# An antibody against an ABM domain, swap by swap

Picture a valine on a surface loop, with an antibody's heavy chain gathered around it. It belongs to our target, an ABM domain-containing protein from Actinomycetes.

Here is the target: MIAEHVDLTLRPGAGDELAEAFTEIRDLLLSAQGCLDASLSRSVDHDDTYLLRAVWDRLEDHTDVFATSDAGARVRELIQPLCADVPRVVHYEV

And here is the starting antibody Fv: VH: EVQLVQSGAEVKKPGESLKISCKGSGYKFLLSIIGWVRQMPGKGLEWMGIIELYFNMIRYSPSFQGQVTISADKSITTAYLQWSSLKASDTAMYYCARSGPEGGGWAFDLWGQGTLVTVSS VL: DIVMTQTPLSSPVTLGQPASISCRSSQSLVDVNGDNKLSWLQQRPGQPPRLLIYEASNRFSGVPDRFSGSGAGTDFTLKISRVEAEDVGVYYCMQYLRLPYTFGGGTKVEIK

This is the structural model for those sequences.
């Protein structure tokens, strides 16, 4: 199993918009092949900073399948306008 | 071979336009960030801005906002830095650098060779 | 903007002796994953910058083990355990936590 961690730095005040968008983002992720979990957490250390976390059966389910799908494109469309900095993805074994 | 290759040195006059390039090869260019860095003669390094290539998201450092244009042509894996009207104070070395999911910790782990821009009357 | 303060400005070193370079940030560089988004770069004379250390302490591929990074939060150190002639150049710390990314002022290492 692989944990995907997306470091999100948002425009000031965009946190409520992200929380609202996460309803659709979560549904898209949980409907994807191999996605086992999806969550969103606000940073207590940095303003306007969030962790989007998803758990996948296999790395390739995220990087090769979801990332190139219509669902993946939709998730990126929902996130990109809210960002002040580029989303950064890191993967961990779990 | 993984590399960033920049366009050659430029000698220009004030008021002229200029577009310099940074071509990435040997890695997944579209999944990366390209950043531009200025180094004035005898001075340190300064971030100018970045382009994230998948969404074409562009962000400028405040002191460079409105001074330059960052862009890319995905079909030829090339990023650009562009001036509409050069000033003598634009005389500097300009570097491109990449960051991406393939690099450790999203560090800027690959740097171009630099493009020297000289602006004089 | 996150201000990066780097000391010393110049570090003349006898060949084979250690060098130590300090970098302080005006804000914590810890990201949502607990990683310090601090890099150390080397710029040899006439060359582009090259990455030495990322995430404060991780040596980049191909970098000799005489280079080490340490620190967390706001205080960081680059050490060269035994300076060699090829280590002459300017060393920069850089934060890549938040735009605009920012550099320290640089430390010139030279053989005396």
């Amino acid at each position: 199993m692989i944990a995907e961690h997306v470091d999100l730095t948002l425009r000031p005040g965009a946190g409520d918009e992200l929380a609202e968008a996460f309803t659709e983002i979560r549904d898209l992720l949980l409907s994807a092949q191999g996605c086992l979990d999806a969550s969103l957490s606000r940073s207590v250390d940095h303003d306007d900073t969030y962790l989007l976390r998803a758990v996948w059966d296999r790395l390739e389910d995220h990087t090769d399948v979801f990332a190139t799908s219509d669902a993946g494109a939709r998730v990126r469309e929902l996130i990109q306008p809210l960002c002040a900095d580029v989303p950064r993805v890191v993967h961990y074994e779990v | 071979e993984v590399q960033l290759v920049q366009s050659g040195a430029e000698v220009k006059k004030p008021g002229e336009s200029l577009k310099i390039s940074c071509k990435g090869s040997g890695y997944k260019f579209l999944l990366s960030i390209i950043g531009w860095v200025r180094q004035m003669p005898g001075k340190g390094l300064e971030w100018m801005g970045i382009i994230e290539l998948y969404f074409n998201m562009i962000r400028y450092s405040p002191s460079f906002q409105g001074q330059v244009t960052i862009s890319a042509d995905k079909s030829i894996t090339t990023a650009y830095l562009q001036w509409s009207s050069l000033k003598a104070s634009d005389t500097a070395m300009y570097y491109c650098a990449r960051s991406g999911p393939e690099g450790g910790g999203w560090a800027f782990d690959l740097w171009g060779q630099g493009t020297l821009v000289t602006v004089s009357s | 903007d996150i201000v990066m303060t780097q000391t010393p400005l110049s570090s003349p070193v006898t060949l084979g002796q250690p060098a130590s370079i300090s970098c302080r940030s005006s804000q914590s560089l810890v990201d949502v994953n607990g990683d310090n988004k601090l890099s150390w770069l080397q710029q040899r004379p006439g060359q582009p910058p090259r990455l030495l250390i990322y995430e404060a302490s991780n040596r980049f591929s191909g970098v000799p083990d005489r280079f080490s990074g340490s620190g967390a939060g706001t205080d960081f150190t680059l050490k060269i355990s035994r300076v060699e002639a090829e280590d002459v150049g300017v060393y920069y710390c850089m934060q890549y936590l938040r735009l605009p990314y920012t550099f320290g002022g640089g430390t010139k290492v030279e053989i005396k």

Every structure and outcome here is computed, not measured.

Antibody residues carry H: or L: for the heavy or light chain, numbered sequentially along each. Target residues have no prefix, so our valine is V86. Each variant is built on the current lead, initially the starting antibody, and compared with it.

## 1. L:Y96V

We begin in CDR-L3 with L:Y96V, replacing a tyrosine whose backbone hydrogen-bonds to R88. Predicted binding is about the same, and the tyrosine stays. Valine only grazes R88, which suggests that neither the ring nor that bond is decisive.

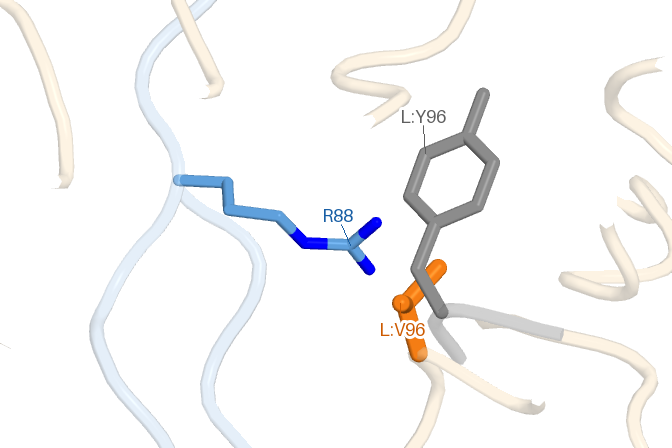
L:Y96V beside R88, with the old side chain gray, the new one orange and target residues blue. Dashes in these pictures mark polar contacts in a single prediction; the text counts only contacts that most of the models share.

## 2. H:R59L

In CDR-H2, H:R59L removes an arginine that hydrogen-bonds to the backbone of C83. Predicted binding holds level, so we keep arginine. Leucine rests against D85 and V86, perhaps trading a polar contact for packing of similar worth.

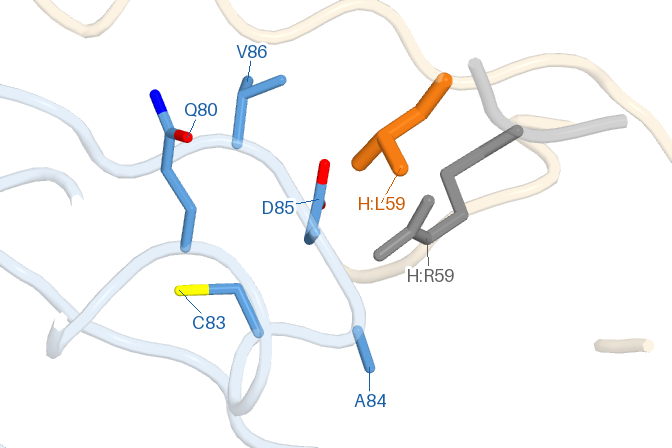
H:R59L with Q80, C83, A84, D85 and V86.

## 3. H:M57Q

Nearby, a methionine lies against Q80 and V86, and H:M57Q makes it polar at similar length. Predicted binding is weaker, and the swap is dropped. The model finds no reliable placement, so we can only infer that an amide suits the greasy surface of V86 poorly.

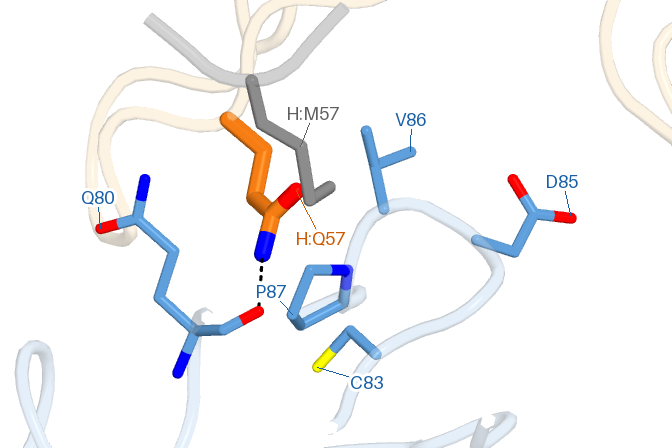
H:M57Q with Q80, C83, D85, V86 and P87.

## 4. L:D35W

L:D35W puts tryptophan in CDR-L1, where aspartate just brushes Y92. We see no real change in predicted binding, and the current lead stands. Tryptophan finds no lasting partner, probably because it sits at the margin. Elsewhere, H:L31 meets T63 and H:Y54 meets A67, without evident benefit.

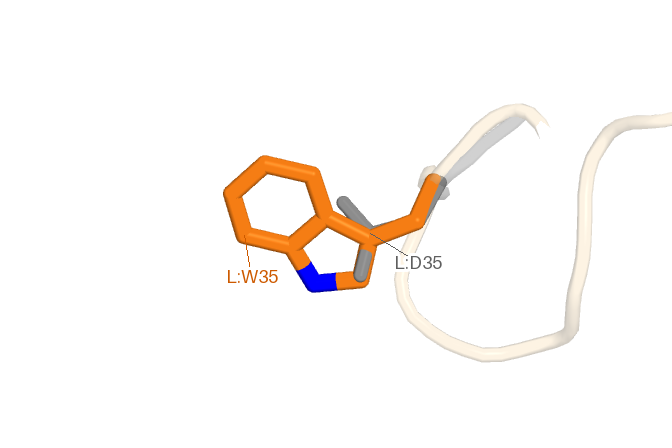
L:D35W, with the old binder laid onto the new pose and no target residue near enough to draw.

## 5. H:E52W

Back in CDR-H2, H:E52W exchanges a glutamate touching V86 for a large aromatic. Predicted binding is much as before, and glutamate remains. Tryptophan covers V86 and P87, H:K28 gains a salt bridge to D64, and H:Y54 gains contact with A67 and a backbone hydrogen bond to R76. The contacts don't explain why these additions bring nothing.

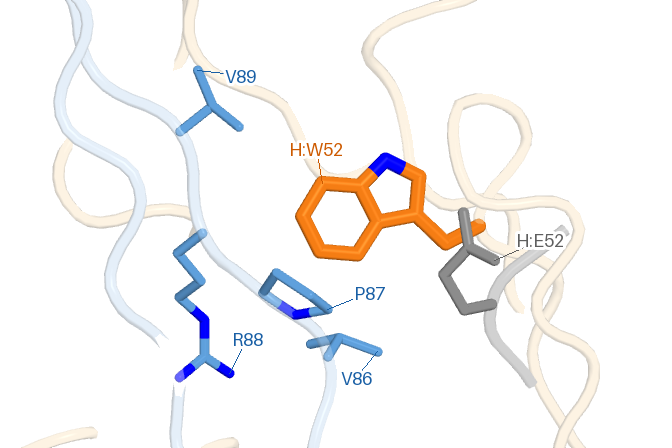
H:E52W with V86, P87, R88 and V89.

## 6. H:M57V

Now return to the methionine against Q80 and V86, and shorten it with H:M57V. Predicted binding is stronger, making this the current lead. Valine keeps those partners and adds C83 and P87. Around it, H:E52 reaches P87, H:Y54 reaches A67, and the H:N56 backbone hydrogen-bonds to Q80. Taken with the glutamine result, this suggests that a compact, nonpolar side chain lets the loop settle closer.

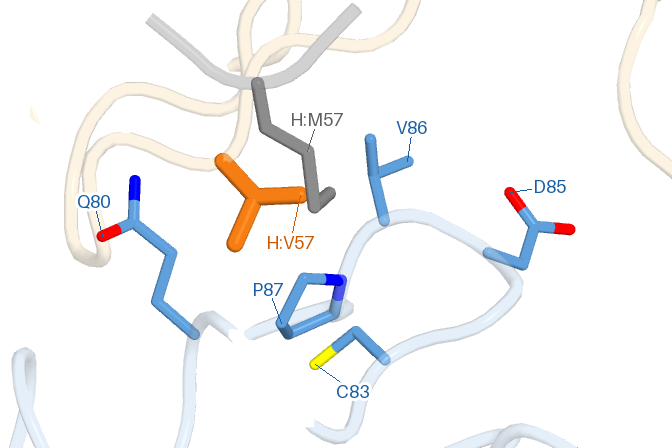
H:M57V with Q80, C83, D85, V86 and P87.

## 7. H:F55V

In the same loop, H:F55V shortens a phenylalanine nestled among V6, R76, I79, P87 and V89. Predicted binding is far weaker, so phenylalanine stays. No trustworthy arrangement emerges for this variant. The ring likely fills a mostly hydrophobic hollow between helix and strands, which valine cannot span.

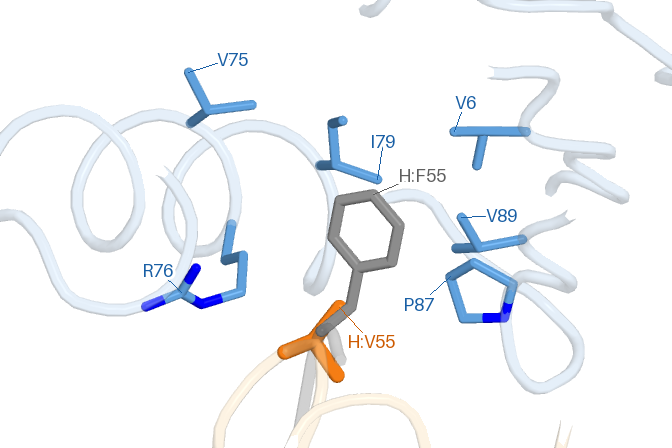
H:F55V with V6, V75, R76, I79, P87 and V89.

## 8. H:I33Q

Over in CDR-H1, H:I33Q puts an amide where isoleucine leans on V86. The result is stronger predicted binding, and we carry it forward. Glutamine still touches V86 and adds a hydrogen bond to the P87 backbone, plausibly the source of the gain.

The surroundings shift too. H:R59 bonds to the A84 backbone, H:W106 meets V90 as H:P101 leaves it, and H:Y54 loses V89. L:K37 comes near R88, a fellow positive charge.

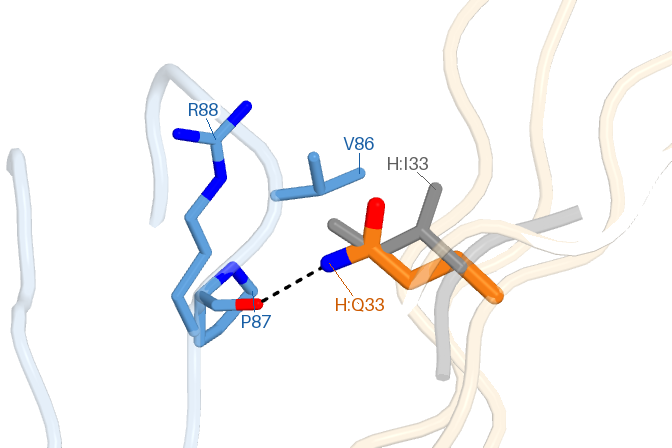
H:I33Q with V86, P87 and R88.

## 9. L:Y101A

L:Y101A cuts a CDR-L3 tyrosine, hydrogen-bonded to R88, down to a methyl group. Here predicted binding is much weaker, and we retain tyrosine. The modelled complex becomes uncertain. Tyrosine may hold R88 in position, though this swap cannot separate the hydroxyl's role from the ring's.

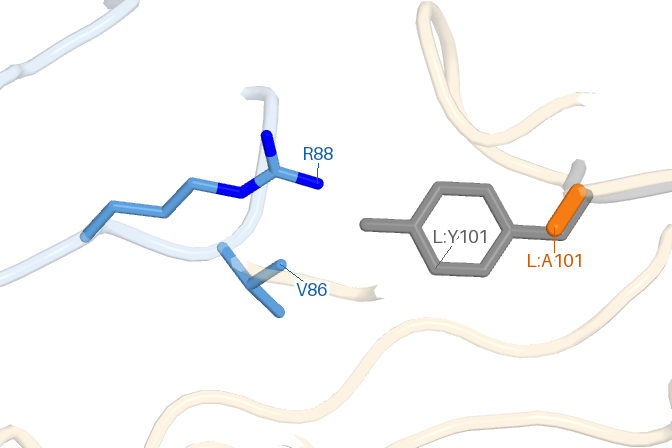
L:Y101A with V86 and R88, the variant laid onto the earlier design's pose.

## 10. L:L99T

Also in CDR-L3, L:L99T replaces a leucine lying against D85 and V86. Predicted binding is far stronger, and the swap joins the current lead. Threonine sits against D85 and hydrogen-bonds to it through both side chain and backbone. A small hydroxyl donor probably suits this acidic residue better than pure hydrocarbon does. Meanwhile, H:R59 settles onto A84 and D85, while H:I50 loses V86 and H:F55 loses V89.

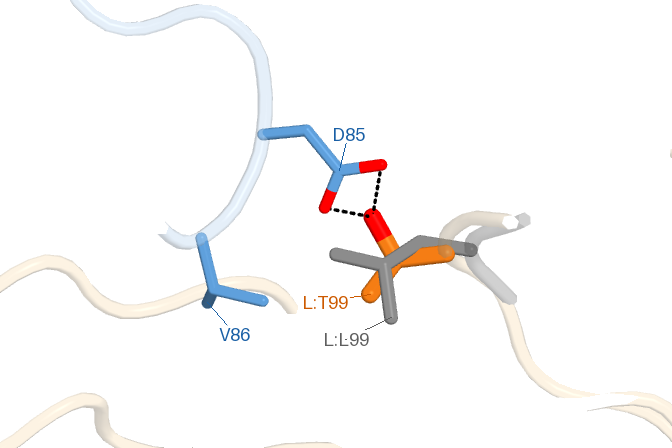
L:L99T with D85 and V86.

## 11. H:L31F

H:L31F enlarges a CDR-H1 leucine that touches T63 and H91. This gives stronger predicted binding, so we keep it. Phenylalanine holds those contacts and extends to H62 and V89, while H:Y54 gains a hydrogen bond to R76. The broad ring seems to bridge helix and strand more fully.

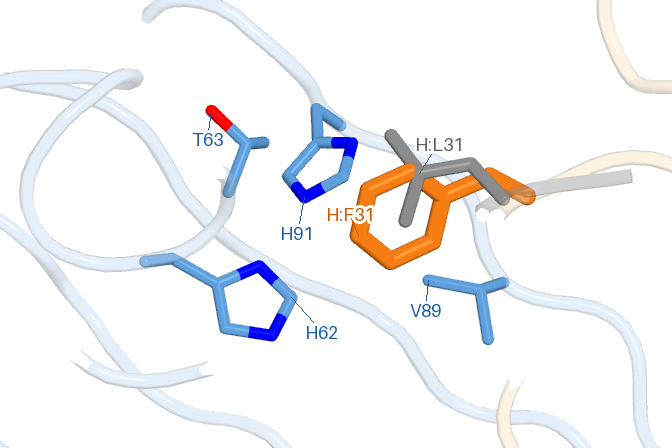
H:L31F with H62, T63, V89 and H91.

## 12. H:Q33Y

What about a ring in place of the glutamine that touches V86 and bonds to the P87 backbone? With H:Q33Y, predicted binding is far weaker, and glutamine stays. Yet tyrosine contacts V86, P87 and R88, and hydrogen-bonds to the backbones of P87 and R88. Those contacts don't explain the drop. H:Y54 does lose its hydrogen bond to R76, so the extra bulk may disturb the neighboring loop's fit.

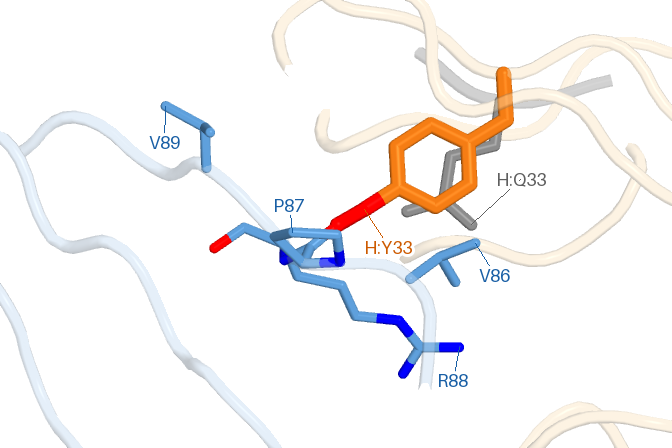
H:Q33Y with V86, P87, R88 and V89.

## 13. L:V30L

In CDR-L1, L:V30L lengthens a valine that only skims the target's histidine H46. Predicted binding hardly moves, and the current lead is unchanged. Leucine's contact is just as faint, so the added carbon apparently has little to fill.

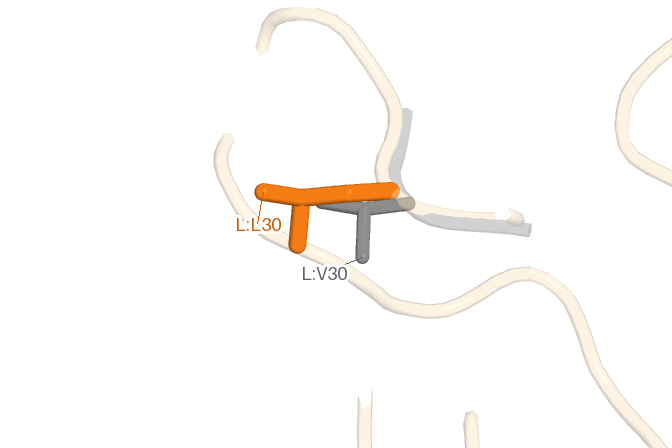
L:V30L, with no target residue near enough to draw.

## 14. L:V30T

L:V30T gives that same valine, at the fringe of H46, a hydroxyl while preserving its shape. Predicted binding is again similar, and valine remains. Threonine also just brushes H46, suggesting a position too peripheral for modest changes in size or polarity to matter.

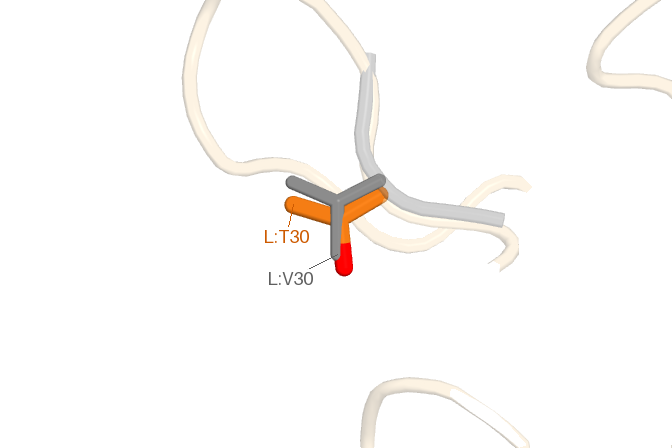
L:V30T, with no target residue close enough to appear.

## 15. L:V32S

Along the same loop, L:V32S replaces a valine that rests on H46. The swap leaves predicted binding essentially unchanged and is not adopted. Serine scarcely reaches H46, so that packing probably contributes little.

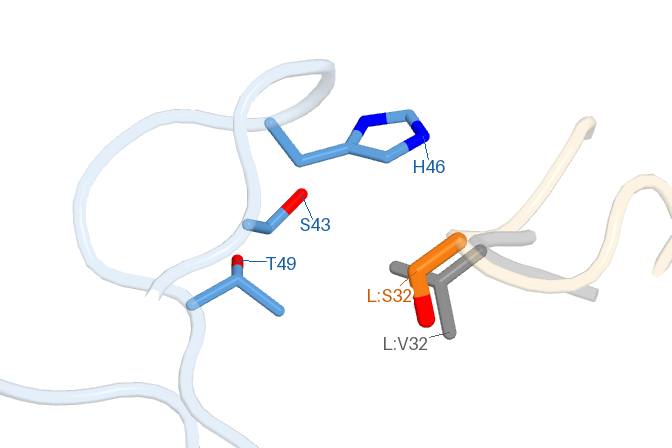
L:V32S with S43, H46 and T49.

## What this target wants

The best design overall is variant 11, carrying H:L31F + H:I33Q + H:M57V + L:L99T. Its predicted binding is far stronger than the starting antibody's, and its interface is modelled with confidence.

Here is its sequence: VH: EVQLVQSGAEVKKPGESLKISCKGSGYKFLFSQIGWVRQMPGKGLEWMGIIELYFNVIRYSPSFQGQVTISADKSITTAYLQWSSLKASDTAMYYCARSGPEGGGWAFDLWGQGTLVTVSS VL: DIVMTQTPLSSPVTLGQPASISCRSSQSLVDVNGDNKLSWLQQRPGQPPRLLIYEASNRFSGVPDRFSGSGAGTDFTLKISRVEAEDVGVYYCMQYLRTPYTFGGGTKVEIK

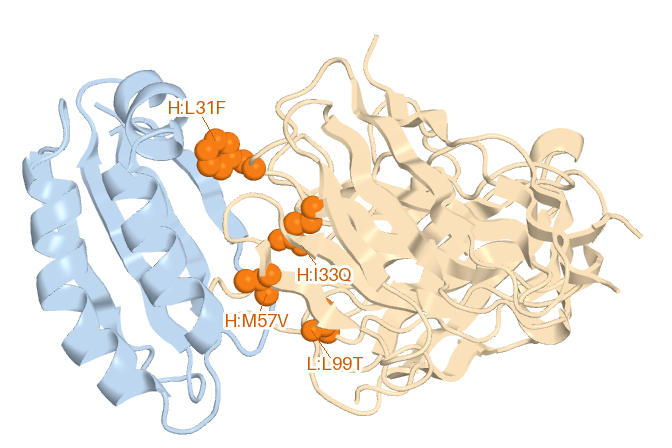
The whole final complex, with the target pale blue, the binder pale orange and side chains that differ from the start as orange spheres.

The predictions favor a close fit along the target's stretch from C83 to H91. On the hydrophobic side, they favor phenylalanine at H:31 and H:55, where helices meet strands, and a compact valine at H:57 against V86 and P87. For polar partners, they favor glutamine at H:33 for the P87 backbone, threonine at L:99 for D85, and tyrosine at L:101 for R88. H:Y54 and H:W106 also line the interface, though no swap tests them.

The changes to avoid, by these predictions, are shrinking H:F55 or L:Y101, placing an amide at H:57, and putting a bulky ring at H:33. The swaps tried in CDR-L1 make little difference, and extra contacts alone do not guarantee stronger predicted binding.